Substitutions in a nanobody directed at a Desulfovibrionaceae sulfite reductase gamma subunit

The surface covered by this nanobody combines the target's N-terminal strand, a neighbouring helix and adjoining loops. The target is tRNA 2-thiouridine synthesizing protein E, also annotated as the dissimilatory-type sulfite reductase gamma subunit, from Desulfovibrionaceae. All structures and binding outcomes described here are computed predictions, not measurements.

Target sequence: MAEISFQGKTFEVDEDGFLLRFDDWCPEWMEFVKESEGIAEITPDHQKILDFLQDYYKKNGIAPMVRILSKNTGYKLKEVYELFPSGPGKGACKMAGLPKPTGCV

Starting nanobody sequence: QVQLVETGGGLVQPGGSLRLSCTASGFTFSIYYMRWVRQAPGKGLEWLSGIMVKSGATTYADSVKGRFTISRDNAKNTLYLQMNSLQPDDTAVYFCAATSKKGGGSLITVEGIDYWGQGTQVTVSS

Backbone model:
Amino acid sequence: MAEISFQGKTFEVDEDGFLLRFDDWCPEWMEFVKESEGIAEITPDHQKILDFLQDYYKKNGIAPMVRILSKNTGYKLKEVYELFPSGPGKGACKMAGLPKPTGCV
Amino acid sequence: QVQLVETGGGLVQPGGSLRLSCTASGFTFSIYYMRWVRQAPGKGLEWLSGIMVKSGATTYADSVKGRFTISRDNAKNTLYLQMNSLQPDDTAVYFCAATSKKGGGSLITVEGIDYWGQGTQVTVSS
Repeated sequence: MAEISFQGKTFEVDEDGFLLRFDDWCPEWMEFVKESEGIAEITPDHQKILDFLQDYYKKNGIAPMVRILSKNTGYKLKEVYELFPSGPGKGACKMAGLPKPTGCV
Repeated sequence: QVQLVETGGGLVQPGGSLRLSCTASGFTFSIYYMRWVRQAPGKGLEWLSGIMVKSGATTYADSVKGRFTISRDNAKNTLYLQMNSLQPDDTAVYFCAATSKKGGGSLITVEGIDYWGQGTQVTVSS
């Protein structure tokens, strides 16, 4: 367990840096993960993936499998790694505020 | 040649305070993510705290949150750890560590460290 302080906000995270509670997510969290991942800017392509991940999690309580992400967003796994250097799990899901994936993602 | 040199360790009584310094050379300190890590006798590496480059965002392990404060002075190429309310369980060798932006995005683990200091001993004992 750890605490992150960023731009006046405080976040509680697990041992791998994932938010403990999805409801703590805010734009400052996205900006923190952007800097930690070395992403220069959040593009519409990033936002499309993040929006899908958050909506899917709200409906299903778990992160989608990579195949489901790709089918619904149109991005192949290679393209997800280009957008999120740490990949769909440690990159995209983390930035979206989802808990550490326990399955395929 | 990269060097990270920790100073400020020593013997202190329980409840006491110490301030560690880590002076860096041989790389552009101002663009590196910096961390403090410790190793207690017979134990593995324990990440304690980290500080980001641009935002100055800070991270703390729950074991030291509220007692330890990380800071950096880029003009002096120096990283600091202020340690208050020290307890016997804080006895360890304390390491300064540096990570380039390319080599990692995590400030809360001991993974992805490019450069390590030699460490400074902190002993908390009556």

Numbering is sequential along each chain, not by an antibody scheme, and all substitutions are in the binder. Initially, binder Thr58 and Tyr60 pair backbone to backbone with target strand residues Ser5 and Glu3, while CDR1 and CDR2 meet the helix around target Glu35. Each trial modifies the best design so far, called the reference, and is compared with it.

Trial 1 makes p.Gly104Val in CDR3, where glycine only grazes target Ser36. The prediction makes it a winner for binding, and it is kept. Val104 packs against target Phe32, and binder Gly103 gains a backbone hydrogen bond with target Ser36. The added nonpolar contact and pairing probably outweigh the loss of binder Lys54's hydrogen bond to target Glu35, binder Lys65's salt bridge to target Glu3 and binder Ile108's contact with target Gly17.

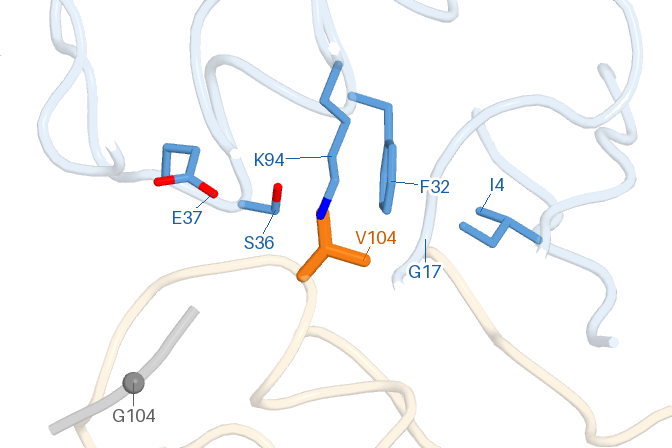
The p.Gly104Val site near target Phe32, Ser36 and Lys94, with the old binder superposed on the new pose, the old residue gray, the new orange and target residues blue. The close-ups each come from a single predicted structure, whose polar contacts are dashed; some don't hold up in repeat predictions, and the text doesn't count them.

Trial 2 makes p.Ala57Val in CDR2, where alanine rests against target Phe6 and Phe32. Once it is made, the modelled interaction is severely undermined. No reliable binding arrangement emerges, which suggests that a branched side chain does not fit beside these rings.

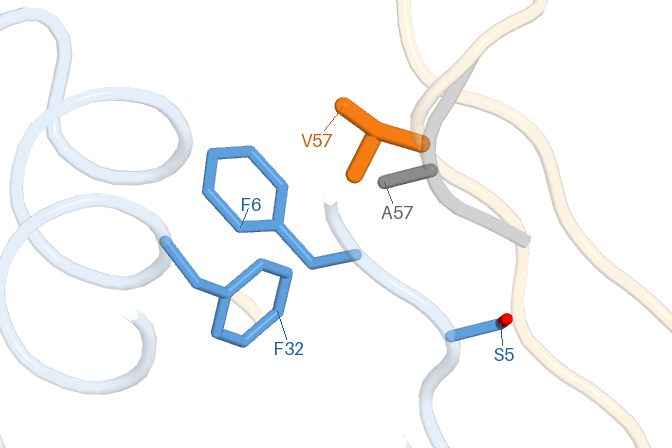
The p.Ala57Val site with target Ser5, Phe6 and Phe32.

Trial 3 combines p.Met52Tyr and p.Thr58Trp in CDR2. Methionine lies against target Phe32, Glu35 and Ser36, and the threonine backbone pairs with target Ser5. If both go ahead, the reference is expected to remain by far the better binder. The variant cannot be placed with confidence. Either larger ring could crowd the interface, but their effects are not separated here.

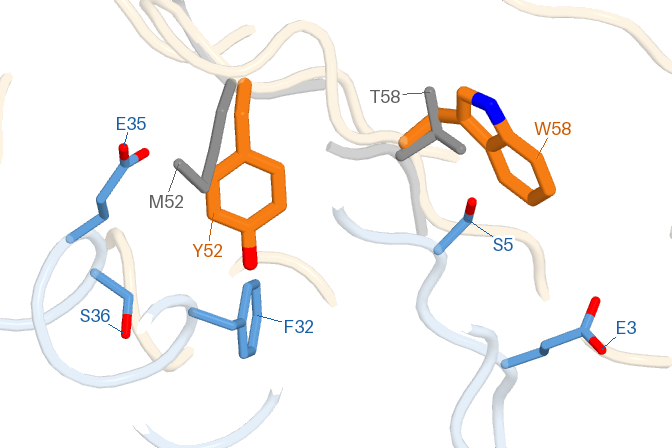
The p.Met52Tyr and p.Thr58Trp sites with target Ser5, Phe32 and Glu35.

Trial 4 pairs p.Met52Gln with p.Leu107Tyr in CDR3, replacing residues that both touch target Phe32. The consequence is that predicted binding worsens sharply. The complex has no dependable geometry, perhaps because added polarity or bulk suits this hydrophobic spot poorly. Neither substitution can be blamed alone.

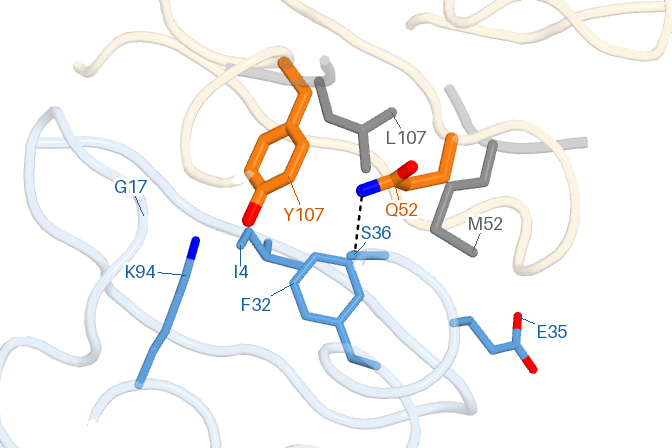
The p.Met52Gln and p.Leu107Tyr sites with target Ile4, Phe32 and Glu35.

Trial 5 makes p.Tyr33Phe in CDR1 and p.Ser106Tyr in CDR3. Tyr33 hydrogen-bonds to the backbone of target Glu35, whereas Ser106 has no persistent target contact. This binder is predicted to outbind the reference, and both substitutions are carried forward. Phe33, lacking the hydroxyl, trades that bond for packing against target Ser36, while Tyr106 finds no lasting partner. The gain could come from either position.

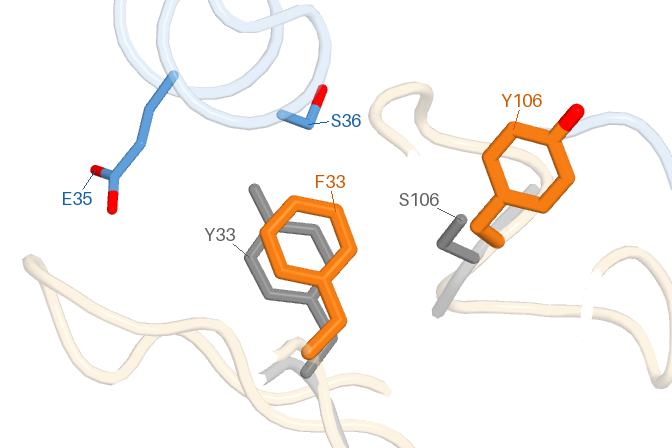
The p.Tyr33Phe and p.Ser106Tyr sites with target Glu35 and Ser36.

Trial 6 makes p.Ala57Trp, replacing the methyl group that meets target Phe6 and Phe32. The model suggests that this renders the binder far less potent than the reference. No credible pose is found, probably because the indole ring needs much more room than the site offers.

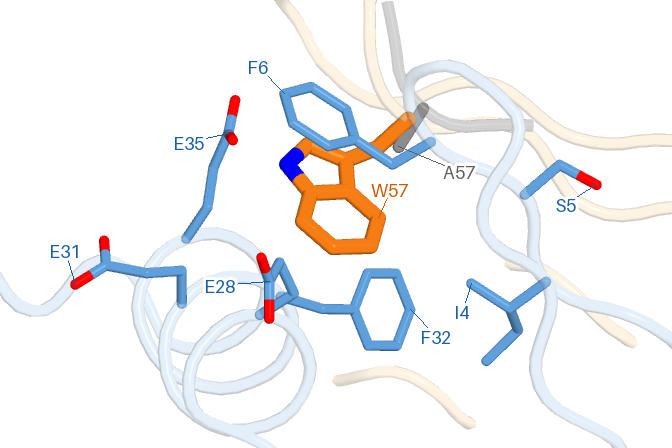
The p.Ala57Trp site with target Phe6, Glu31 and Phe32.

Trial 7 makes p.Val53Pro at a CDR2 position without consistent target contact. It counts as a predicted winner and joins the reference. Proline makes no consistent contact either, so contacts do not explain the gain. Its ring restricts the backbone and may steady the loop in a useful shape.

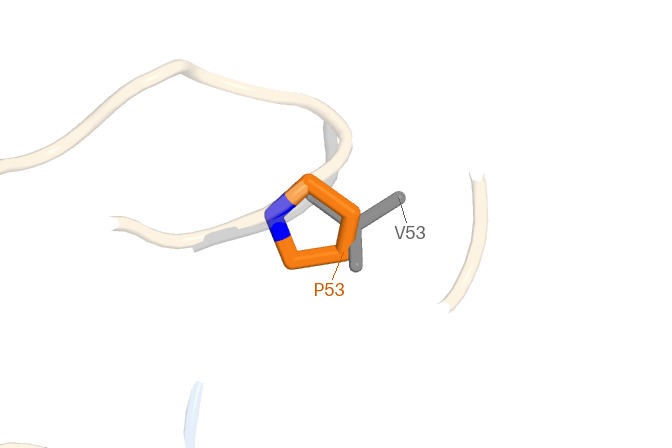
The p.Val53Pro site, with no target residue near enough to draw.

Trial 8 makes p.Lys54Glu in CDR2, where lysine just brushes target Glu35. With the charge reversed, the computed interaction is roughly preserved, and the reference stays unchanged. Glu54 sits near the like charge of target Glu35, so this position seems to care little about charge, possibly because water screens it.

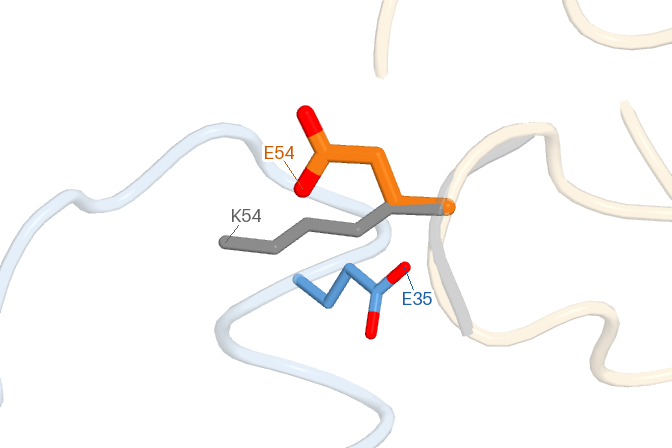
The p.Lys54Glu site with target Glu35.

Trial 9 makes p.Ser55His in CDR2. Serine touches target Phe6 and hydrogen-bonds to target Glu35 through both backbone and side chain. With histidine in place, the reference is expected to be about matched, and serine is retained. His55 packs against both target residues and keeps a side-chain bond to Glu35, but the backbone bond disappears, as does a contact that binder Met52 now makes with target Phe6 in the reference. Gains and losses plausibly cancel.

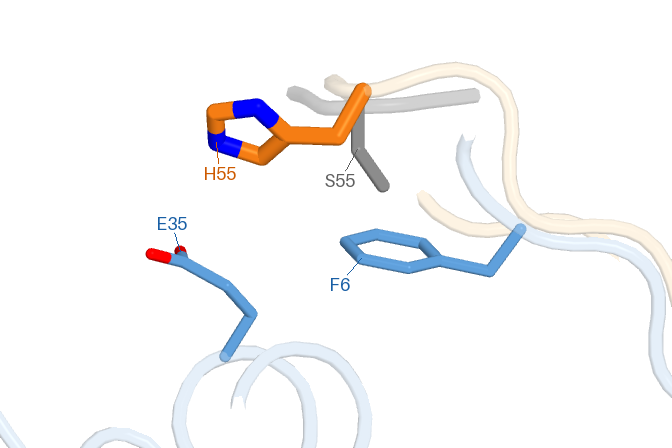
The p.Ser55His site with target Phe6 and Glu35.

Trial 10 makes p.Ile108Glu in CDR3, where isoleucine leans on target Asp16. The result is a steep fall in predicted binding, with no trustworthy pose. Repulsion is a likely cause, since this target loop carries Asp14, Glu15 and Asp16, although lost nonpolar packing may also matter.

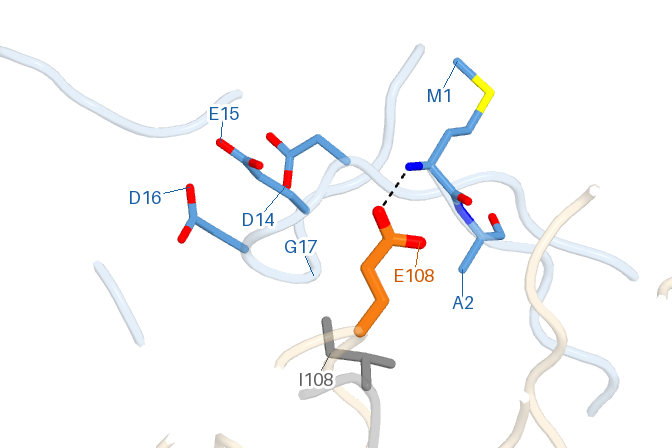
The p.Ile108Glu site with target Asp14, Glu15 and Asp16.

Trial 11 combines p.Ser55His with p.Thr59His in CDR2. Serine contacts target Phe6 and Glu35, and threonine sits against target Ile4. In the model, this binder greatly underperforms the reference and has no well-defined placement. Because His55 alone is tolerated, His59 is the likelier cause, perhaps by crowding the paired strands.

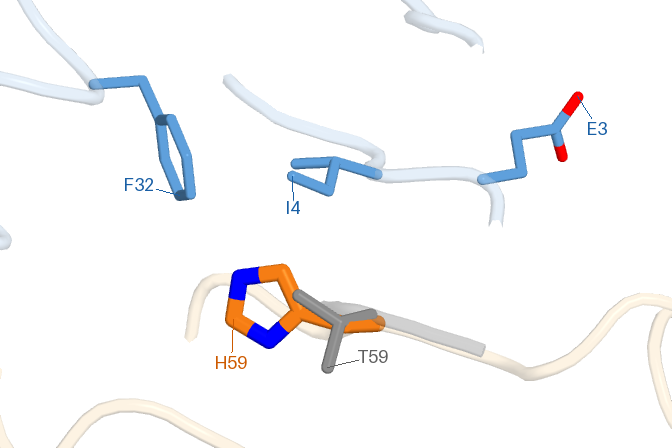
The p.Thr59His site with target Glu3, Ile4 and Phe32.

Trial 12 makes p.Ala57Ser, adding a hydroxyl to the side chain facing target Phe6 and Phe32. This is predicted to leave the binder much less potent. Ser57 still touches both rings and adds a hydrogen bond to the backbone of target Ser5. That bond apparently fails to repay the cost of burying a polar group in a tight, hydrophobic space.

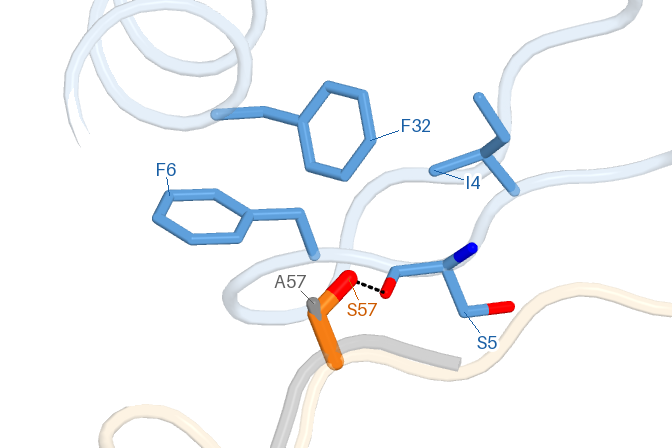
The p.Ala57Ser site with target Ser5, Phe6 and Phe32.

Trial 13 makes p.Phe33Leu and p.Thr58His, at residues that respectively touch target Ser36 and pair with target Ser5. The combination is a predicted loser by a wide margin. Leu33 has no stable target contact, whereas His58 keeps the pairing and adds packing against target Ser5. Binder Trp47 loses target Ala2, and binder Met52 loses target Phe6 and Phe32. New contacts from binder Lys54, Thr59 and Val104 evidently do not compensate. The interface seems to shift, through either substitution or both.

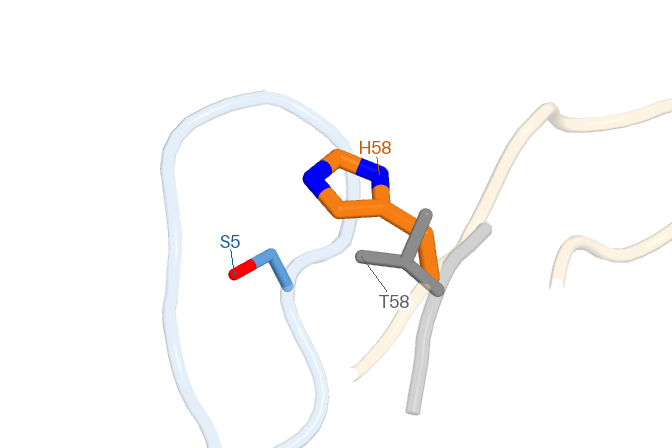
The p.Thr58His site with target Ser5.

Trial 14 combines p.Thr59Pro and p.Ile108Arg, replacing the partners of target Ile4 and Asp16. Once both are made, the predicted interaction is badly weakened, and the pose is uncertain. Proline may distort the pairing strand, or arginine may replace isoleucine poorly despite the nearby acids; the trial cannot distinguish these.

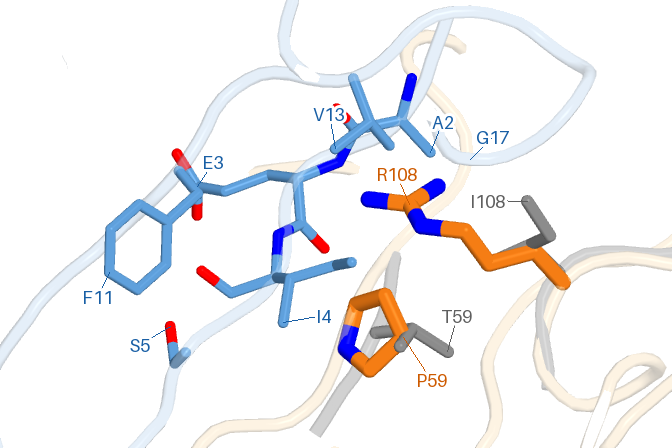
The p.Ile108Arg and p.Thr59Pro variant superposed on the earlier design's pose, with target Glu3, Ile4 and Gly17.

Trial 15 makes p.Ala57Ile, at the alanine beside target Phe6 and Phe32. If it goes ahead, the reference is expected to bind far better than the variant. No convincing complex forms in the model. Isoleucine is hydrophobic like its surroundings, so size is the probable obstacle.

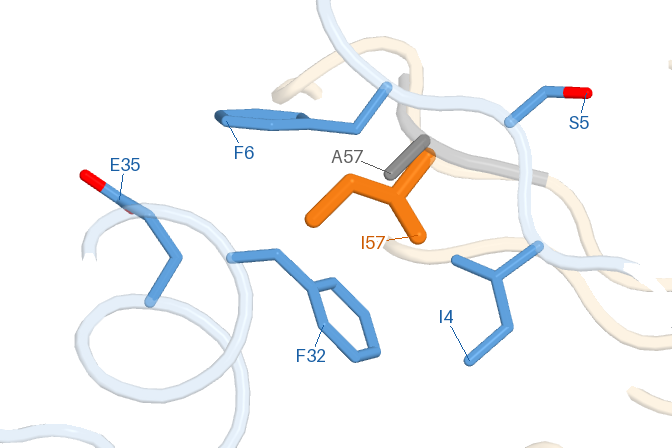
The p.Ala57Ile site with target Ile4, Phe6 and Phe32.

Trial 16 makes p.Met52Leu, where methionine spans target Phe6, Phe32, Glu35 and Ser36. The consequence is that predicted binding improves, and leucine is kept. Leu52 touches only target Phe32 and Glu35, and the backbone of binder Lys54 regains its bond to target Glu35. A compact, less flexible side chain may let the loop settle better against the helix.

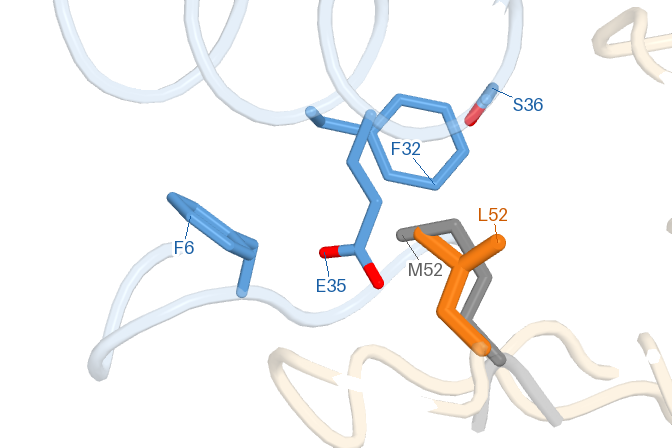
The p.Met52Leu site with target Phe6, Phe32, Glu35 and Ser36.

Trial 17 makes p.Leu52Tyr, replacing the leucine against target Phe32 and Glu35. This binder is predicted to fall far short of the reference. Tyr52 keeps those partners and reaches target Ser36, as does binder Val104. However, binder Phe33 loses target Ser36, binder Leu107 loses target Phe32, and binder Val104 loses its backbone bond to target Glu37. The larger ring probably displaces neighbouring loops.

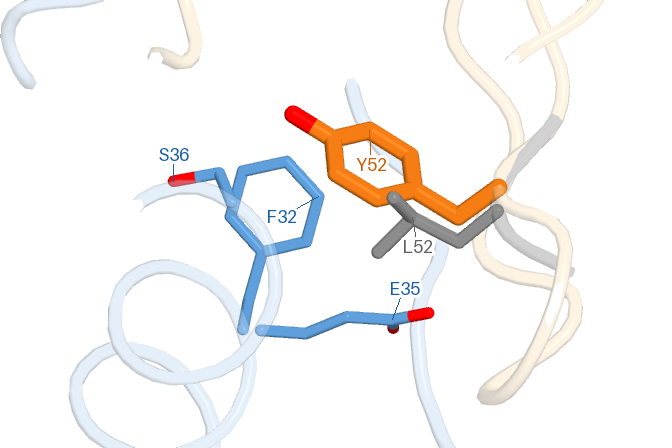
The p.Leu52Tyr site with target Phe32, Glu35 and Ser36.

The best design overall comes from trial 16 and carries p.Tyr33Phe, p.Met52Leu, p.Val53Pro, p.Gly104Val and p.Ser106Tyr. Its interface is confidently modelled, and it is predicted to bind far better than the start.

Final nanobody sequence: QVQLVETGGGLVQPGGSLRLSCTASGFTFSIYFMRWVRQAPGKGLEWLSGILPKSGATTYADSVKGRFTISRDNAKNTLYLQMNSLQPDDTAVYFCAATSKKGVGYLITVEGIDYWGQGTQVTVSS

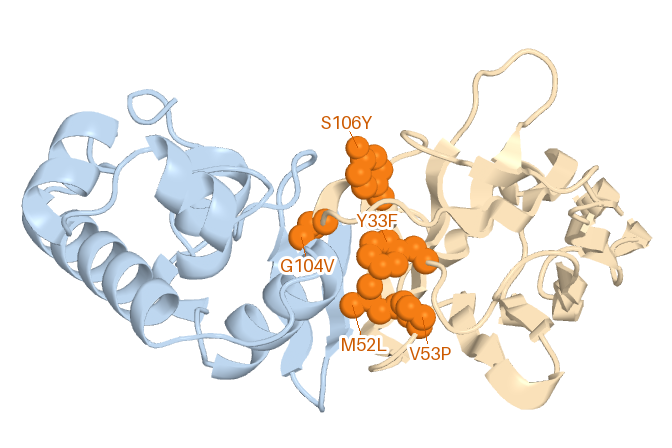
The whole final complex, with the target pale blue, the binder pale orange and side chains that differ from the start as orange spheres.

The predictions favor a binder that surrounds target Phe32 with closely fitted nonpolar side chains: Leu52, Ala57, Val104 and Leu107. Binder position 57 appears especially strict, since every larger or more polar replacement tried fares far worse. The favored design also pairs the backbones of binder Thr58 and Tyr60 with the target strand, rests binder Thr59 on target Ile4, and hydrogen-bonds to target Glu35, Ser36 and Glu37 through CDR2 and CDR3.

Elsewhere in the binder, the predictions favor proline at 53, isoleucine at 108, and Phe33 with Tyr106 as a pair, while Glu54 and His55 are each tolerated. They argue against tyrosine at 52 and an acid at 108 beside the target's acidic loop. Less certainly, because these appear only in combinations, they also disfavor rings at binder positions 58 and 59.